# Antibody replacements against a Bacteroidales ACT domain-containing protein

The target was an ACT domain-containing protein from Bacteroidales: MDKDILFPRSTDASSLMVACRPQDYSASVIARAVEDCGAHVINLNVLASHTSHGDVQVALRIDRRNPVPAARSLRRFGYEVVEIDAPEADDPYAEQARSRANELLRYLEI

The starting antibody Fv, numbered sequentially along each chain, was: VH: EVQLVESGGGLVQPGGSLKLSCAASGFILRFSVLHWVRQASGKGLEWVGRILVMGSSTATAYAASMRGRLTISRDDSKNTAFLQMNSLKSDDTAMYYCVIPSEGRGTQWGQGTLVTVSS VL: DIVMTQSPLSLSVTPGEPASISCRSSQSLYLALGTNDLEWYLQKPGQSPQPLIYLASNRYSGVPDRFSGSGSGTDFTLKIIRVEAEDAGTYYCMQDLQLPYTFGQGTRLEIK

Every structure and binding outcome here was computed rather than measured.

## CDR-H1, CDR-H3 and CDR-L2

The first mutant combined heavy-chain p.Phe31His and p.Gly104Arg. Phe31 had rested against target Arg32, and Gly104 had formed a backbone hydrogen bond with target Asp36. The pair presumably made the antibody a better binder than the starting design, and this mutant became the current lead. His31 added a hydrogen bond to target Arg32, while Arg104 kept its backbone bond and reached target Cys37 and Gly38. Light-chain Tyr54 also met target Arg72. Either replacement could have supplied the benefit.

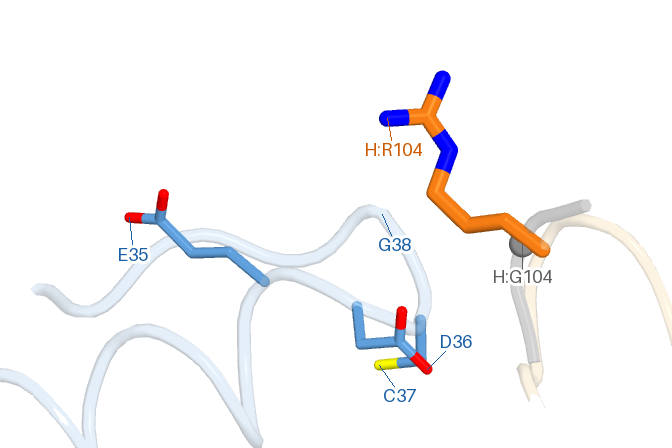
Heavy-chain p.Gly104Arg is shown beside target Glu35, Asp36, Cys37 and Gly38, with the old residue gray, the new one orange and the target blue. The close-ups each come from a single predicted structure, whose polar contacts are dashed; only those that persist from model to model count as bonds in the text.

Light-chain p.Tyr60Phe removed the hydroxyl from a residue that had only grazed target Arg72 and Arg76. Predicted binding strength persisted, and the current lead was retained. Phe60 made no lasting contact, and light-chain Tyr54 left target Arg72, suggesting that neither contact mattered much.

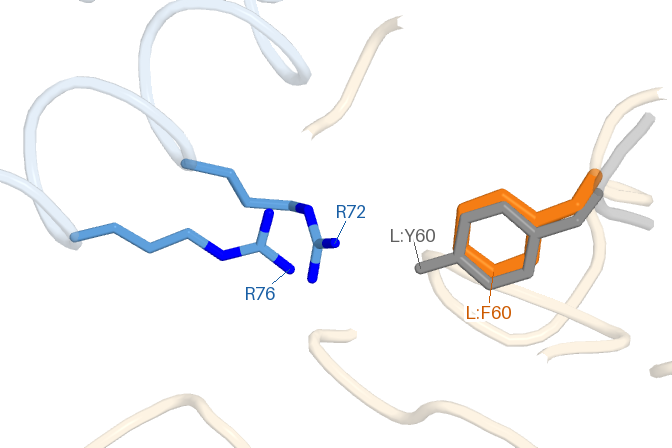
Light-chain p.Tyr60Phe is shown with target Arg72 and Arg76.

Heavy-chain p.Ser102Asn and p.Glu103Tyr came together. Both original residues had hydrogen-bonded to target Asp36, and Glu103 had also touched target Cys37 and formed salt bridges with target Arg72 and Arg76. The model indicated a much weaker interface, and the mutant was dropped. It could not be placed reliably on the target. Removing a negative charge beside two arginines was a plausible cause, but Asn102 may have contributed.

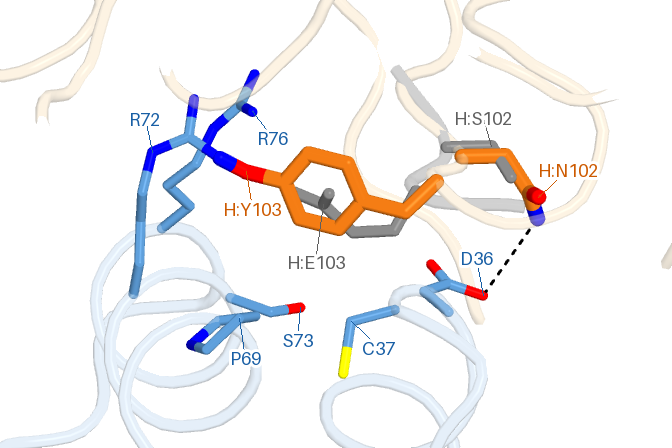
Heavy-chain p.Ser102Asn and p.Glu103Tyr are shown with target Asp36, Cys37, Arg72 and Arg76.

## CDR-H2 and the light-chain loops

Heavy-chain p.Met54Tyr was paired with light-chain p.Tyr30Arg. Met54 had lain against target Asp24, Gly78 and Tyr79, whereas Tyr30 had no stable contact. This mutant was expected to bind more weakly than the current lead and was set aside. Heavy-chain Tyr54 touched target Asp24, Val29 and Tyr79 and hydrogen-bonded to the backbone of target Phe77, but heavy-chain Gly55 lost its backbone bond to target Asp24. The large ring may have displaced the loop. Light-chain Arg30 made no lasting contact, though its charge may have been unwelcome near this arginine-rich surface.

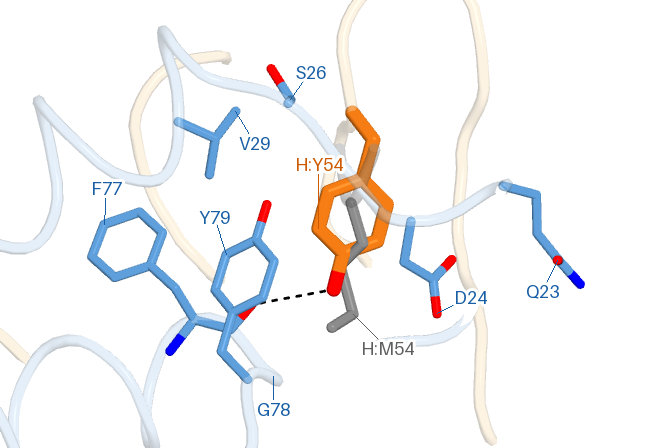
Heavy-chain p.Met54Tyr is shown among target Asp24, Val29, Phe77, Gly78 and Tyr79.

Heavy-chain p.Met54Pro altered the same site, alongside light-chain p.Asp37Glu, which lengthened an acid that had formed a salt bridge with target Arg72. The result was a loss of predicted affinity, so neither was kept. Pro54 only brushed target Val29, and light-chain Glu37 paired with target Arg75 instead. Heavy-chain Val53 reached target Val29 and Phe77, but the Gly55 bond and light-chain Asp96's bridge to target Arg76 disappeared. Proline's rigidity may have reshaped the loop, though its effect was not isolated.

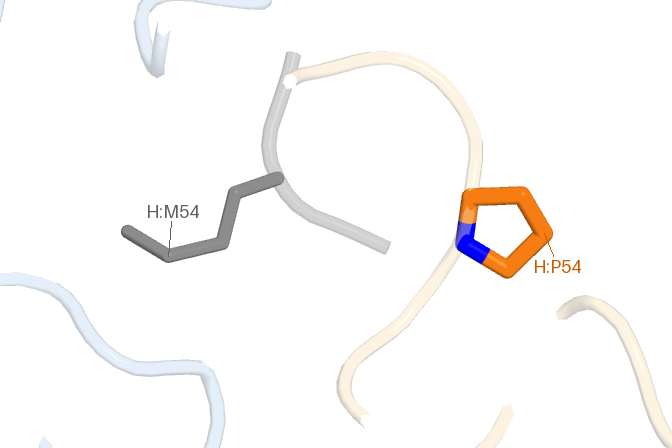
Heavy-chain p.Met54Pro is shown with the old antibody overlaid on the new pose and no target residue near enough to draw.

Heavy-chain p.Ser56Arg accompanied light-chain p.Leu97Asn. Ser56 had skimmed target Gln23, and Leu97 had hydrogen-bonded through its backbone to target Arg75. With both in place, predicted binding fell, and the current lead stood. Both positions kept their contacts, but light-chain Leu33 slipped off target Pro67 and Val68. That lost hydrophobic packing may have mattered, although its cause was unclear.

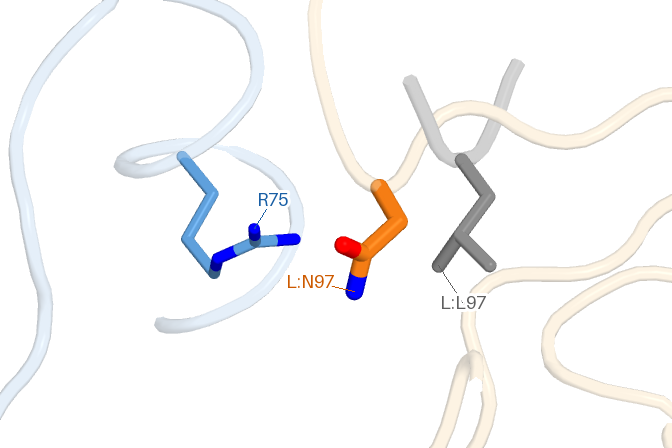
Light-chain p.Leu97Asn is shown beside target Arg75.

Heavy-chain p.Met54His was tried alone, at the site facing target Asp24, Gly78 and Tyr79. It presumably left the antibody on par with the current lead in binding, and was not adopted. His54 preserved all three contacts and hydrogen-bonded to target Asp24 and the backbone of target Phe77. These bonds perhaps offset the Gly55 bond, which vanished here too.

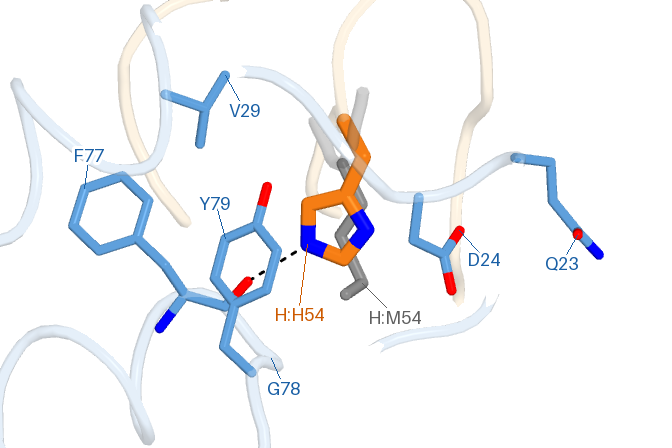
Heavy-chain p.Met54His is shown with target Asp24, Phe77, Gly78 and Tyr79.

## CDR-H1, CDR-L1 and CDR-L3

Heavy-chain p.Val33Leu enlarged a side chain that had leaned on target Phe77. Computed binding strength held steady, so Val33 stayed. Leu33 additionally reached target Arg76, and light-chain Leu31 touched target Val68. The site apparently had room for another carbon but did not reward it.

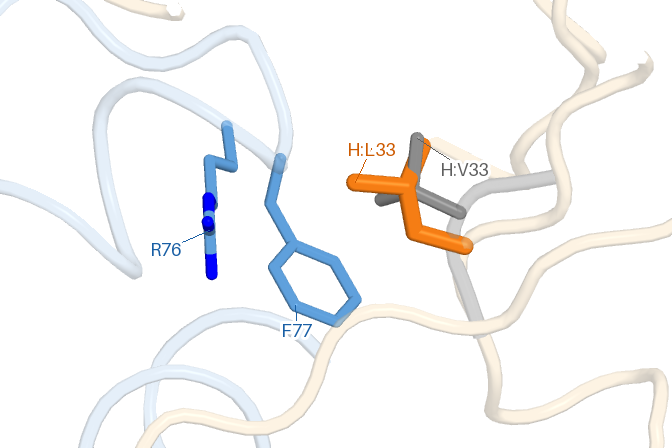
Heavy-chain p.Val33Leu is shown beside target Arg76 and Phe77.

Light-chain p.Leu31Val and p.Leu97Tyr changed two residues that had met target Arg75, through packing and a backbone hydrogen bond, respectively. The model indicated that they weakened the interface, and both were discarded. No dependable pose emerged. Valine may have been too short or tyrosine too bulky, but there were no contacts to settle the question.

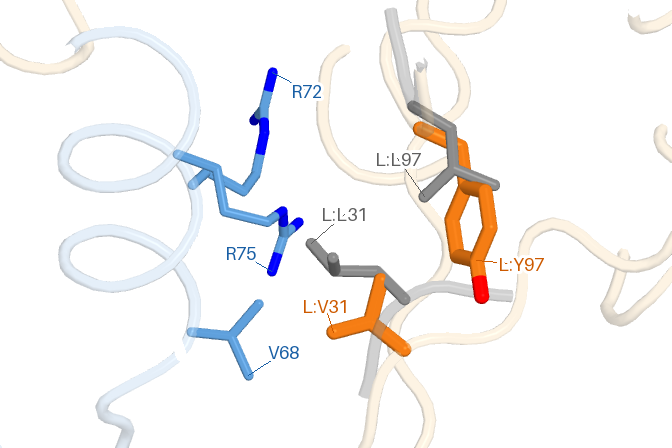
Light-chain p.Leu31Val and p.Leu97Tyr are shown with target Val68, Arg72 and Arg75.

Heavy-chain p.His31Lys replaced the histidine that had packed against target Arg32 and hydrogen-bonded to it. The mutant was expected to show weaker binding than the current lead, which kept His31. Lys31 still touched the arginine but lost the bond and brought a positive charge close to it. Repulsion was the likely cost, one that phenylalanine and the mostly neutral histidine had avoided.

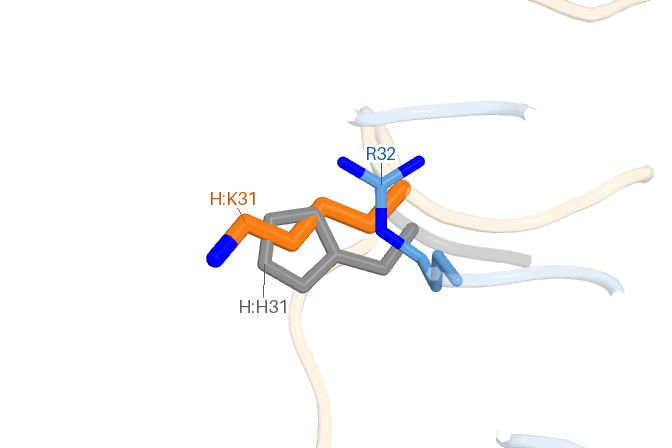
Heavy-chain p.His31Lys is shown beside target Arg32.

Light-chain p.Leu31Phe put a ring where leucine had rested on target Arg75. It brought a gain in predicted affinity and became the current lead. Phe31 spread across target Val68, Ala71, Arg72, Arg75 and Ile84, while the backbone bond to target Arg75 passed from light-chain Leu97 to Asp96. The broad ring probably covered this patch of aliphatic side chains and arginine stems more fully than leucine had. As a lone replacement, it could be credited directly.

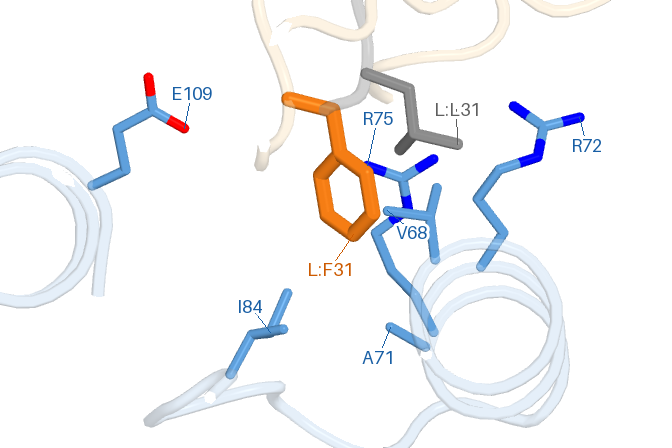
Light-chain p.Leu31Phe is shown among target Val68, Ala71, Arg72, Arg75 and Ile84.

## CDR-H3 and the surrounding loops

Heavy-chain p.Ser32Thr and p.Ser102Thr each added a methyl group. Ser32 had lightly touched target Phe77, and Ser102 had hydrogen-bonded to target Asp36. With these in place, predicted binding fell sharply, and both serines were retained. Thr32 behaved like its predecessor, but Thr102 lost its hold on the target. Neighboring Glu103 also lost contact with target Pro69 and its salt bridge to target Arg72, suggesting that the branched side chain disturbed the loop.

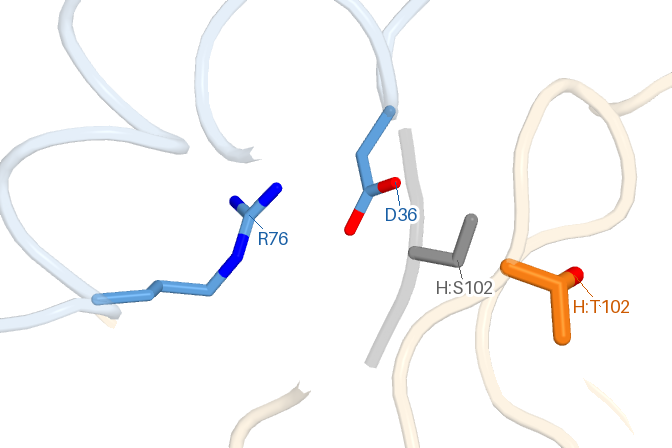
Heavy-chain p.Ser102Thr is shown with target Asp36 and Arg76.

Heavy-chain p.Ser102Thr, at the site bonded to target Asp36, was then combined with light-chain p.Asp37Glu, where aspartate had bridged target Arg72 and Arg75. The pair presumably made the antibody a far poorer binder than the current lead, and was not kept. Glu37 preserved both salt bridges, whereas Thr102 again had no stable contact. Two large losses sharing this threonine made it the likelier cause, although it was never tested alone.

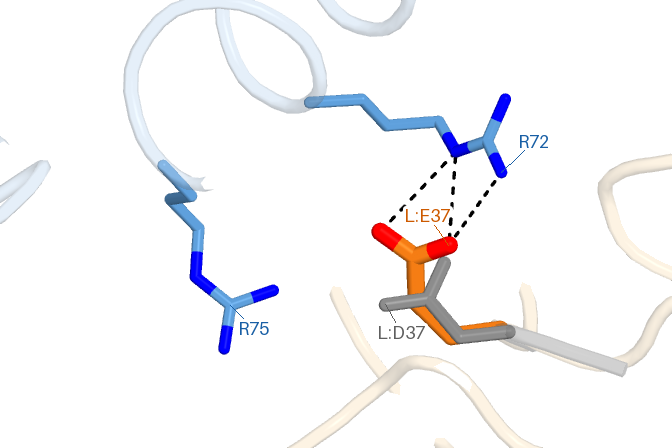
Light-chain p.Asp37Glu is shown with target Arg72 and Arg75.

Heavy-chain p.Met54Ile was joined by heavy-chain p.Pro101Phe. In the current lead, Met54 had touched target Asp24 and Gly78, and Pro101 had lain against target Arg76. Predicted binding strength grew, and both were carried forward. Ile54 added contact with target Tyr79, and Phe101 hydrogen-bonded through its backbone to target Arg76, while Glu103 left target Cys37 and Pro69. A snugger fit at 54 or a backbone freed from proline's constraint could each have explained the gain.

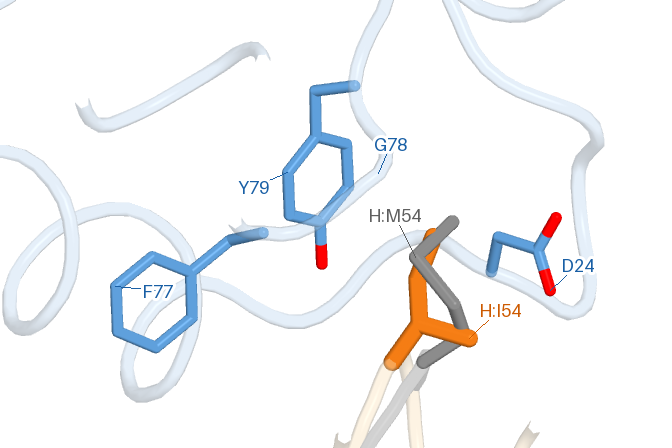
Heavy-chain p.Met54Ile is shown with target Asp24, Phe77, Gly78 and Tyr79.

## The interface as a whole

That mutant was the best overall, carrying heavy-chain p.Phe31His, p.Met54Ile, p.Pro101Phe and p.Gly104Arg with light-chain p.Leu31Phe. It was predicted to bind far better than the starting antibody, with moderate confidence in the modeled interface.

Its sequence was: VH: EVQLVESGGGLVQPGGSLKLSCAASGFILRHSVLHWVRQASGKGLEWVGRILVIGSSTATAYAASMRGRLTISRDDSKNTAFLQMNSLKSDDTAMYYCVIFSERRGTQWGQGTLVTVSS VL: DIVMTQSPLSLSVTPGEPASISCRSSQSLYFALGTNDLEWYLQKPGQSPQPLIYLASNRYSGVPDRFSGSGSGTDFTLKIIRVEAEDAGTYYCMQDLQLPYTFGQGTRLEIK

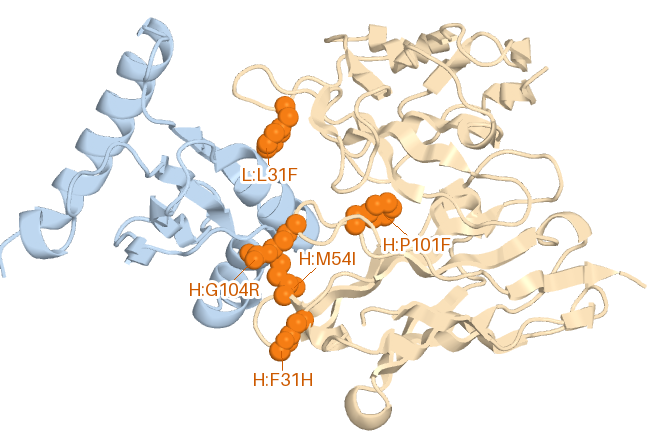
The final complex is shown with the target pale blue, the antibody pale orange and side chains that differ from the start as orange spheres.

The predictions favored acids facing target Arg72, Arg75 and Arg76, supplied by heavy-chain Glu103 and light-chain Asp37, Glu39 and Asp96. They also favored hydrophobic cover around target Val68 and Ile84, from an aromatic ring at light-chain 31 with Leu33 beside it. Heavy-chain Val33 and Leu52 covered target Phe77, and a medium-sized residue such as isoleucine at heavy-chain 54 suited target Asp24, Gly78 and Tyr79.

Heavy-chain 31 was best left uncharged opposite target Arg32, and heavy-chain 102 was best left as serine. In the final model, however, heavy-chain Arg105 rather than Ser102 engaged target Asp36, so the serine may have served partly to shape the loop. The predictions argued against lysine at heavy-chain 31 and, less directly because the replacements came in pairs, against threonine or asparagine at heavy-chain 102, tyrosine or proline at heavy-chain 54, and giving up the acid at heavy-chain 103.